The target is molybdenum cofactor biosynthesis protein MoaD from Desulfurella.

Target sequence: MIIRFYSTLREKVGKSVEINKDQVDIKSLIELLGIKDYIVDNNNLVIGTMILVNGKNILHINGLGTIVKNNDSVDFFPPAAGG

Starting minibinder sequence: SLIEIIDSALDELKSLLKEVKGDAKLSKKVKTYIKATKQLKKNAIEVEDDEKLKNAIAQYAIEQKDSFINEIYSLMQ

Structure prediction before any mutation:
């Protein structure tokens, strides 16, 4: 699967990464990528976080339980920086 | 344009801020959503060459604005 990062996430983890797994849910993927502290607060996405699977918002699929397969692409857009 | 759609959502939230002006708790919540919507606009500008991603950001901005406005009105009673 191809994972792309935008805005301040690019500065933290780079533009993209490729992961070779048959499937994973979004919650586990966030933990595996090490980005939880940037986009999750108390088991919920911080307001303004947007996550797309093949261009479709996970809120229209299954939220954090959305399954990502090896041939999928995921886009992570972080919330506003603290301030 | 898709940026104008996000600006329309932002304008609605700013109008809501005026409606809750005198309630410090609700004003803080509305300001938080205004900040989040401003970030969505920045994200849409960043992906300007990708109409599919920009459209997804604009749709999210509208859906979050509608959901939030309903939440605030519910709290105002």
């Amino acid at each position: 699967m191809i994972i792309r990062f935008y805005s301040t996430l690019r500065e933290k983890v780079g533009k993209s990464v490729e992961i070779n797994k048959d499937q994973v849910d979004i919650k586990s993927l966030i933990e595996l990528l090490g980005i939880k502290d940037y986009i999750v607060d108390n088991n919920n996405l911080v307001i303004g976080t947007m996550i797309l699977v093949n261009g479709k918002n996970i809120l229209h699929i299954n939220g954090l339980g959305t399954i990502v397969k090896n041939n999928d692409s995921v886009d992570f857009f972080p919330p506003a920086a603290g301030g | 344009s898709l940026i104008e759609i996000i600006d329309s959502a932002l304008d609605e939230l700013k109008s809501l801020l005026k409606e809750v002006k005198g309630d410090a708790k609700l004003s803080k919540k509305v300001k938080t959503y205004i900040k989040a919507t401003k970030q969505l606009k920045k994200n849409a500008i960043e992906v300007e060459d990708d109409e599919k991603l920009k459209n997804a950001i604009a749709q999210y901005a509208i859906e979050q604005k509608d959901s939030f406005i309903n939440e605030i009105y519910s709290l105002m009673q």

Every structure and binding outcome here is a computed prediction, not a measurement.

## Variant 1: Q39Y

Problem: Gln39, on the binder's second helix, rests against the target's loop residues Pro79 and Ala80. Does Q39Y improve predicted binding, or is it a liability?

Solution: It's a predicted liability, and the starting design remains the baseline. No reliable bound structure emerges, so there are no new contacts to inspect. A tyrosine ring may be too bulky beside this loop.

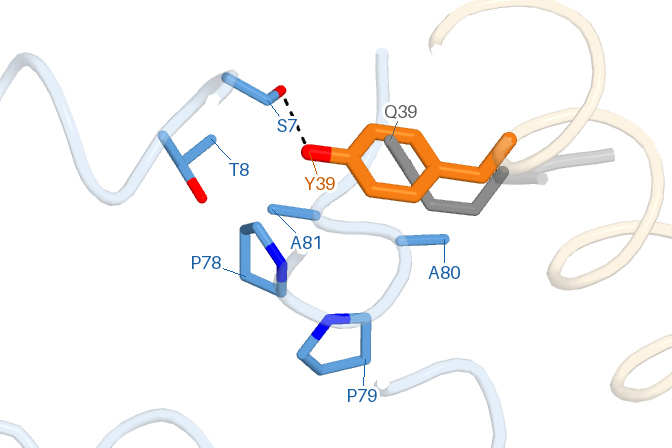
Q39Y near target Ser7, Thr8 and Pro78 to Ala81, with the old side chain gray, the new one orange and target residues blue. In every panel, a dashed line is a polar contact in that particular model; a bond that most other predictions lack is treated as absent in the text.

## Variant 2: Y60F

Problem: Tyr60, on the binder's third helix, hydrogen-bonds to the backbone of target Thr49 and touches Met50 and Leu59. Tell me whether Y60F gains or loses predicted affinity.

Solution: It gains predicted affinity and becomes the baseline. Without the hydroxyl, Phe60 gives up the hydrogen bond and lies against target Thr49 and Met50. Binder Lys35 trades its bond to target Ala81 for contact with Gly83, and binder Phe68 replaces Tyr33 against target Ile47. The patch around Met50 probably prefers a wholly nonpolar ring.

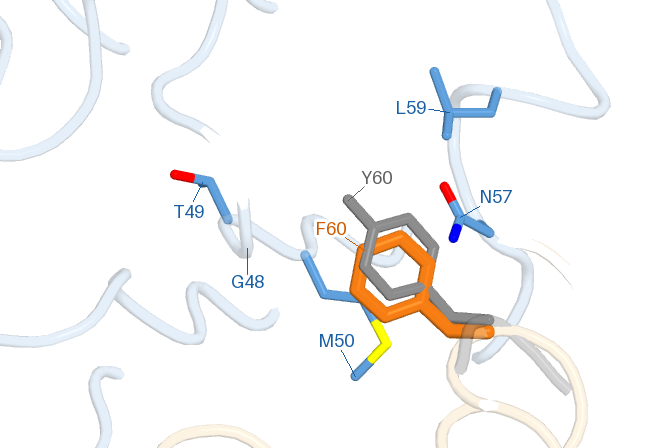
Y60F beside target Thr49, Met50 and Leu59.

## Variant 3: N43L

Problem: Binder Asn43, on helix 2, sits against Phe77 in a target strand. Does N43L retain less predicted affinity than the baseline?

Solution: Yes, it is predicted to retain far less, and the swap is dropped. The binder cannot be placed with confidence. Leucine seems a natural partner for an aromatic ring, but this spot may depend on asparagine's compact, polar amide.

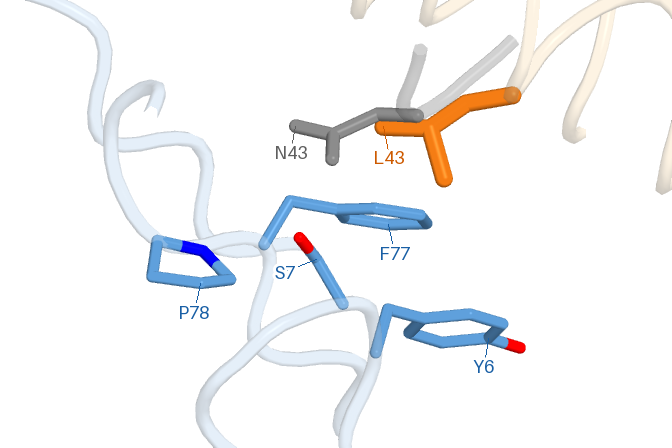
N43L with target Tyr6, Ser7, Phe77 and Pro78.

## Variant 4: E63S

Problem: Binder Glu63, on helix 3, hydrogen-bonds to His60 in a target helix. Might E63S make this a weaker binder in the prediction?

Solution: Yes, a weaker predicted binder, so Glu63 stays. Ser63 makes no lasting target contact. Binder Gln39 also loses target Pro79, although binder Lys35 regains its bond to the Ala81 backbone. Serine is probably too short to reach the histidine.

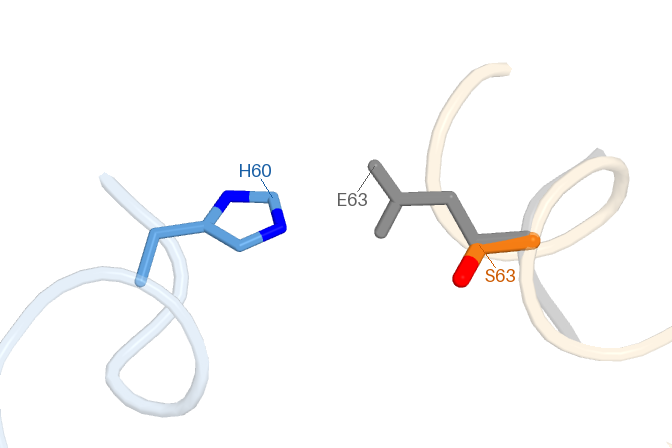
E63S opposite target His60.

## Variant 5: Q39E, E46S, L53M, F60Y

Problem: In the baseline, binder Gln39 hydrogen-bonds to target Ser7 and touches Pro79 and Ala80. Binder Glu46, on helix 2, touches target Tyr6, bonds to the Ser7 backbone and forms a salt bridge with Arg10. On helix 3, Leu53 meets target Tyr6, and Phe60 meets target Thr49 and Met50. Could you say whether Q39E, E46S, L53M and F60Y together are favourable for predicted binding?

Solution: No, they are predicted to be highly unfavourable, and none is kept. No dependable complex is found. Undoing Y60F and removing a salt bridge could both hurt, but their effects cannot be separated from those of the other swaps.

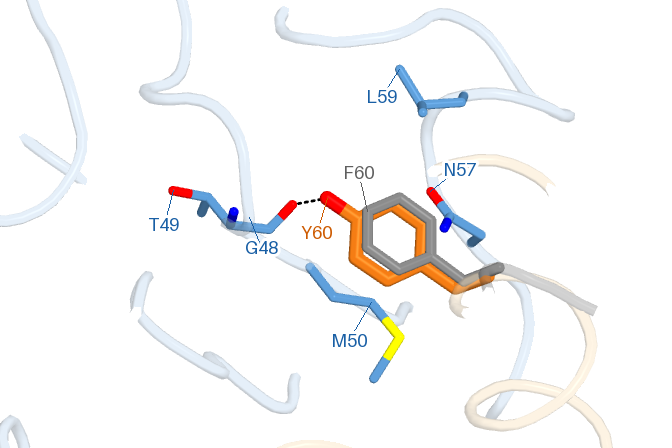
F60Y alongside target Thr49, Met50, Asn57 and Leu59.

## Variant 6: A36Y, Q39R, N43S, A56H

Problem: On binder helix 2, Ala36 touches target Ile47, Gln39 meets target Ser7, Pro79 and Ala80, and Asn43 meets target Phe77. Ala56, on helix 3, touches target Leu52. Do A36Y, Q39R, N43S and A56H weaken the modelled interaction?

Solution: Yes, they weaken the modelled interaction greatly, and the baseline stands. The bound arrangement is uncertain. Rings in place of two small alanines may crowd the interface, though no single swap can be blamed.

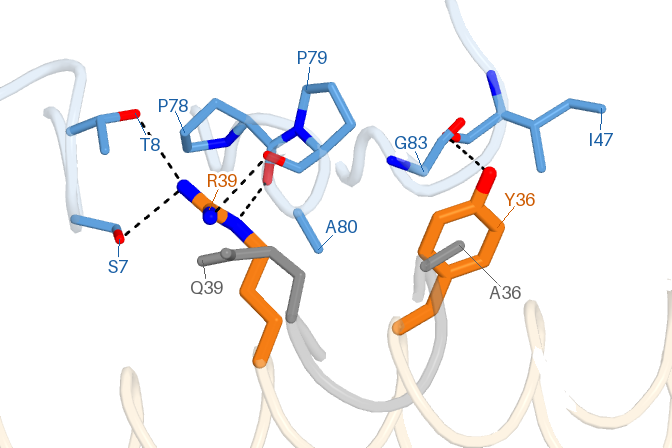
Q39R and A36Y near target Ser7, Ile47, Pro79 and Ala80.

## Variant 7: Q39N

Problem: Binder Gln39 bonds to target Ser7 and lies against Pro79 and Ala80. Q39N shortens it by one carbon. Does this improve predicted binding, or is it a liability?

Solution: It improves predicted binding and joins Y60F in the baseline. Asn39 hydrogen-bonds to the backbone of target Pro78 and still touches Ala80. Binder Lys35 loses target Gly83, and binder Glu46 loses target Tyr6. The shorter amide seems to suit the distance to the loop backbone, consistent with the poorer result for bulky tyrosine.

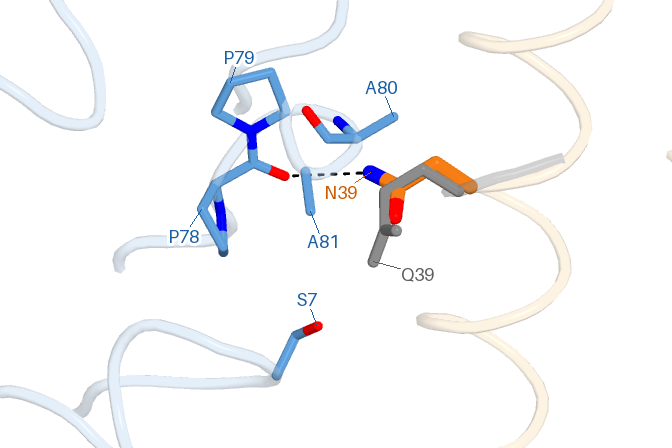
Q39N beside target Ser7 and Pro78 to Ala81.

## Variant 8: F68H

Problem: Binder Phe68, on helix 3, leans on the target's loop residue Ile47. Tell me whether F68H gains or loses predicted affinity.

Solution: Neither; predicted affinity is about the same, and the baseline keeps Phe68. His68 only grazes target Ile47, which suggests that close packing here adds little.

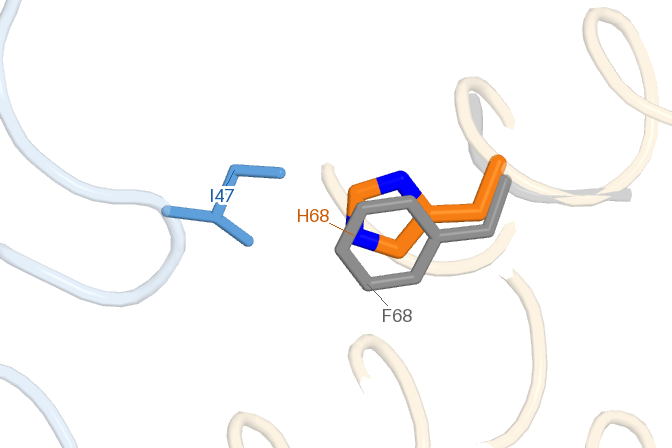
F68H next to target Ile47.

## Variant 9: F60H

Problem: Binder Phe60 now contacts target Gly48, Thr49, Met50 and Leu59. Does F60H retain less predicted affinity than the baseline?

Solution: Yes, far less in the prediction, so Phe60 stays. The histidine keeps target Met50 and hydrogen-bonds to Asn57. Binder Lys52 gains a bond to the backbone of target Asn54, and binder Leu53 reaches target Asp75. These additions apparently cannot replace the broad nonpolar contact of phenylalanine.

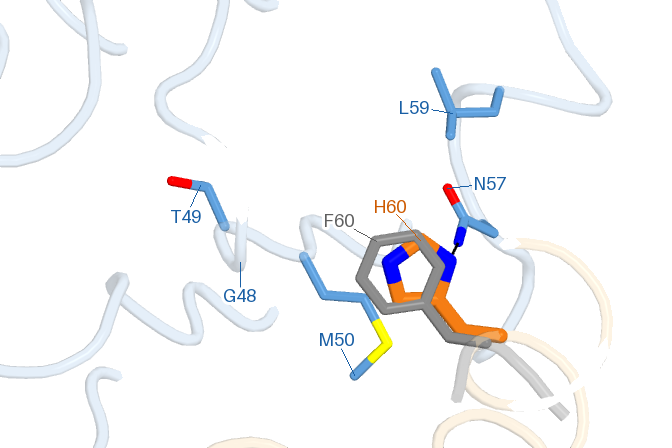
F60H among target Gly48, Thr49, Met50, Asn57 and Leu59.

## Variant 10: Y33W, K35S, L40F, N43D

Problem: On binder helix 2, Tyr33 and Leu40 just brush target Ile47 and Gly48, respectively. Lys35 touches target Ala80 and bonds to the Ala81 backbone, while Asn43 meets target Phe77. I wonder whether Y33W, K35S, L40F and N43D make this a weaker predicted binder.

Solution: Yes, a much weaker one is predicted, and the swaps are discarded. There is no trustworthy bound structure. Lost loop contacts or a negative charge beside target Phe77 could contribute, but neither is tested alone.

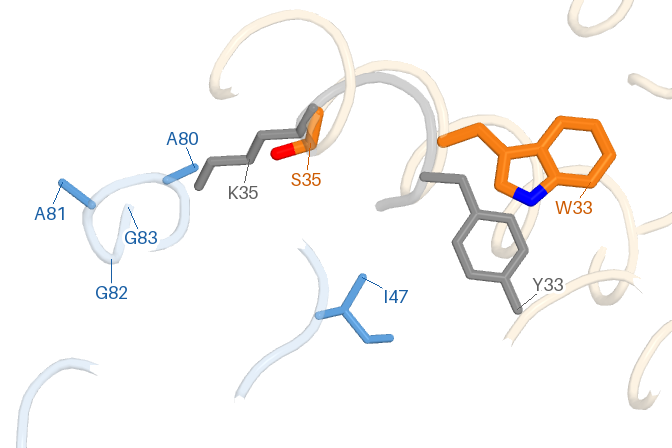
K35S and Y33W, overlaid on the earlier design's pose, near target Ile47 and Ala80 to Gly83.

## Variant 11: Y33R

Problem: Binder Tyr33 makes only glancing contact with target Ile47. Could you say whether Y33R is a favourable change for predicted binding?

Solution: No, it is computed to be very unfavourable, and Tyr33 stays. Arg33 likewise only skims Ile47. Binder Phe68 loses that target residue, while binder Lys52 and Leu53 gain target Asn54 and Asp75, respectively. These contacts do not explain so large a drop.

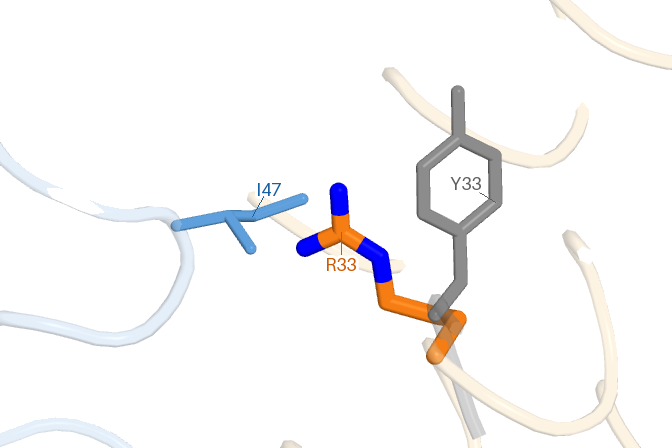
Y33R near target Ile47.

## Variant 12: I57L

Problem: Binder Ile57, on helix 3, sits against the target's strand residues Met50 and Phe77. Does I57L weaken the modelled interaction?

Solution: Yes, the modelled interaction weakens sharply, so Ile57 is retained. Leu57 touches the same residues, but binder Phe60 loses target Thr49. Binder Glu46 gains target Tyr6, and binder Lys52 gains target Asn54 and Gly55. The contacts hardly account for the size of the loss; perhaps the fit depends on where the side chain branches.

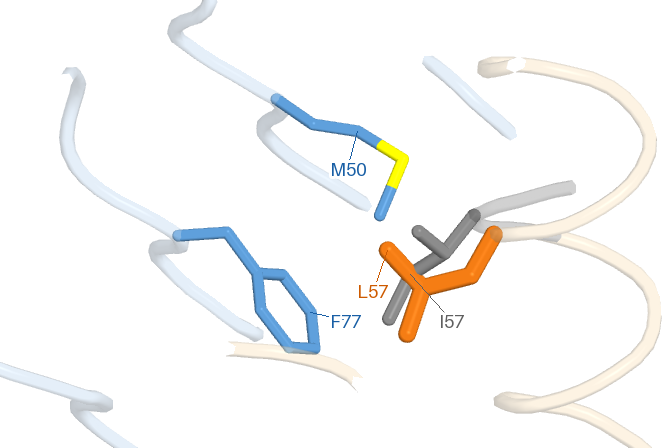
I57L with target Met50 and Phe77.

## Variant 13: N43D, E46G, V47T, F60M

Problem: On binder helix 2, Asn43 touches target Phe77, Glu46 bonds to the target's Ser7 backbone, and Val47 meets target Tyr6 and Phe77. Binder Phe60 covers target Gly48 to Met50 and Leu59. Do N43D, E46G, V47T and F60M improve predicted binding, or are they a liability?

Solution: They are a severe predicted liability, and the baseline is unchanged. No convincing complex results. Glycine may loosen the helix, and added polarity may suit target Phe77 poorly, but the individual effects are unknown.

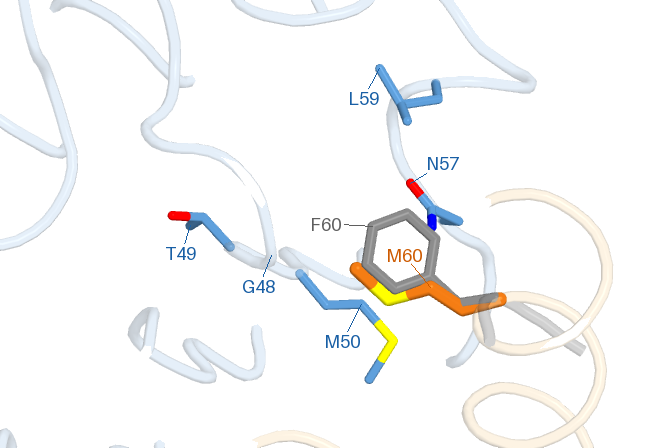
F60M, overlaid on the earlier design's pose, near target Thr49, Met50 and Leu59.

## Variant 14: L40F, E46R, L53I, F60Q

Problem: Binder Leu40 grazes target Gly48, and Glu46 bonds to the target's Ser7 backbone. Binder Leu53 touches target Tyr6 and Phe77, while Phe60 covers target Gly48 to Met50 and Leu59. Tell me whether combining L40F, E46R, L53I and F60Q gains or loses predicted affinity.

Solution: The variant loses predicted affinity and is set aside. Phe40 settles against target Gly48, Ile53 meets target Leu52 and Phe77, and Arg46 has no stable partner. Gln60 touches target Met50 and bonds to Asn57 and the Thr49 backbone. Binder Lys52 and Gln59 gain contacts, while Phe68 loses target Ile47. New hydrogen bonds may not repay the loss of the ring at 60, though the other swaps cloud that reading.

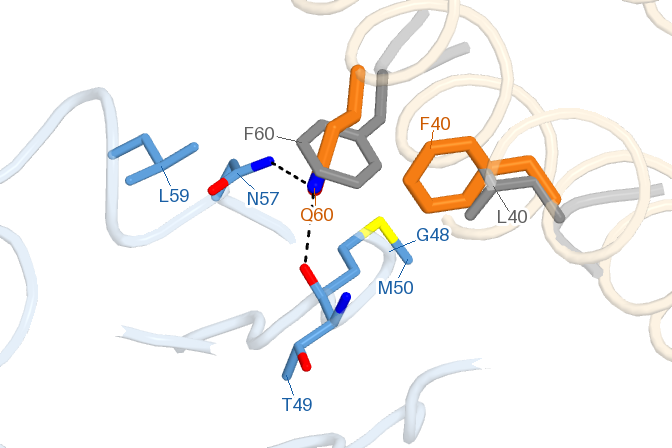
F60Q and L40F beside target Gly48, Thr49, Met50 and Asn57.

## Variant 15: S8G, E19K, K52T, L53K

Problem: Binder Ser8 and Glu19, on helix 1, and Lys52, on helix 3, have no consistent target contact in the baseline. Leu53 touches target Tyr6 and Phe77. Does the variant with S8G, E19K, K52T and L53K retain less predicted affinity than the baseline?

Solution: No, it is predicted to hold more, and all four swaps enter the baseline. Gly8 and Lys19 still lack target partners, while Thr52 touches target Gly55. Lys53 forms a salt bridge with target Asp75, hydrogen-bonds to Tyr6 and lies along Leu52 and Asp75. These contacts plausibly outweigh repulsion from nearby target Arg4, but no variant isolates L53K.

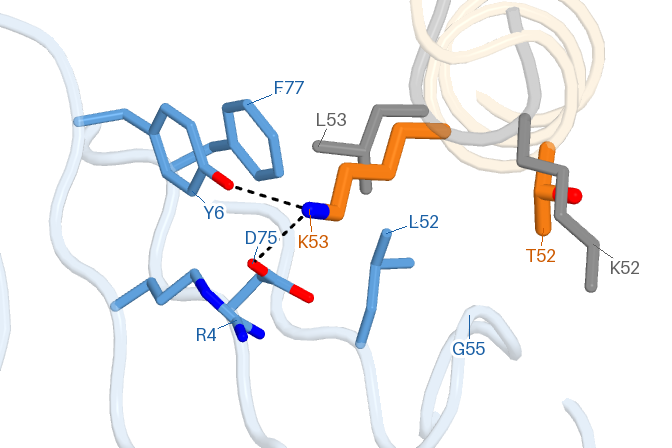
L53K and K52T among target Arg4, Tyr6, Leu52, Gly55 and Asp75.

## Variant 16: N70A

Problem: Binder Asn70, on helix 3, has no persistent contact with the target. Might you tell me if N70A makes this a weaker predicted binder?

Solution: Not weaker, just about equivalent in the prediction, so the baseline keeps Asn70. Ala70 finds no partner either, probably because this position lies outside the interface.

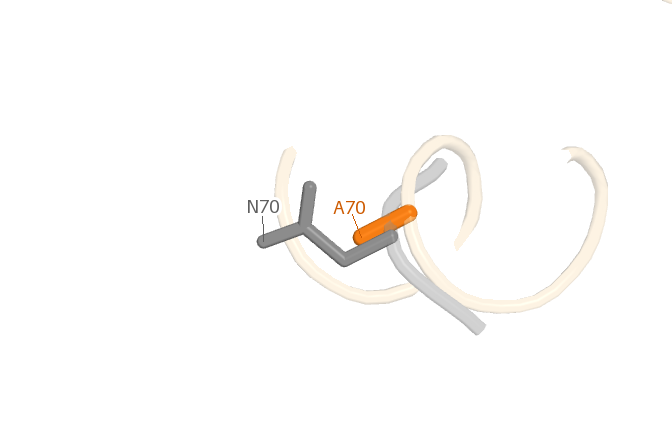
N70A, with no target residue close enough to be drawn.

## What the predictions favor

The best design is variant 15, which carries S8G, E19K, Q39N, K52T, L53K and Y60F. It is predicted to bind far better than the starting design, with a confidently modelled interface.

Its sequence: SLIEIIDGALDELKSLLKKVKGDAKLSKKVKTYIKATKNLKKNAIEVEDDETKKNAIAQFAIEQKDSFINEIYSLMQ

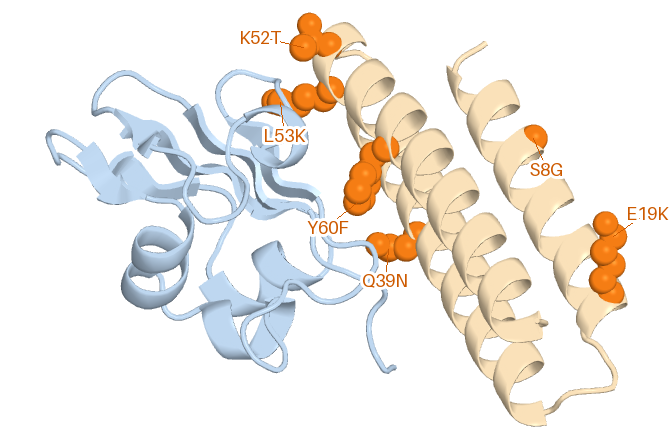
The whole final complex, with the target pale blue, the binder pale orange and the side chains that differ from the start as orange spheres.

The predictions favor a closely fitted nonpolar centre on binder helix 3, with phenylalanine at 60 over target Gly48 to Met50 and Leu59, and isoleucine at 57 against target Met50 and Phe77. Binder Val47 and Ala56 add small nonpolar contacts, though neither is tested alone.

Around that centre, they favor polar side chains of suitable length: asparagine at 39 for the target's Pro78 backbone, asparagine at 43 beside target Phe77, and glutamate at 63 for target His60. Binder Lys53 near target Asp75, Thr52 near target Gly55 and Lys35 near target Ala81 also appear suitable, on evidence from combined swaps only.

The predictions argue against tyrosine or histidine at binder position 60, tyrosine at 39, leucine at 43 or 57, serine at 63 and arginine at 33. Extra hydrogen bonds appear to be a poor trade when they cost nonpolar packing around target Met50.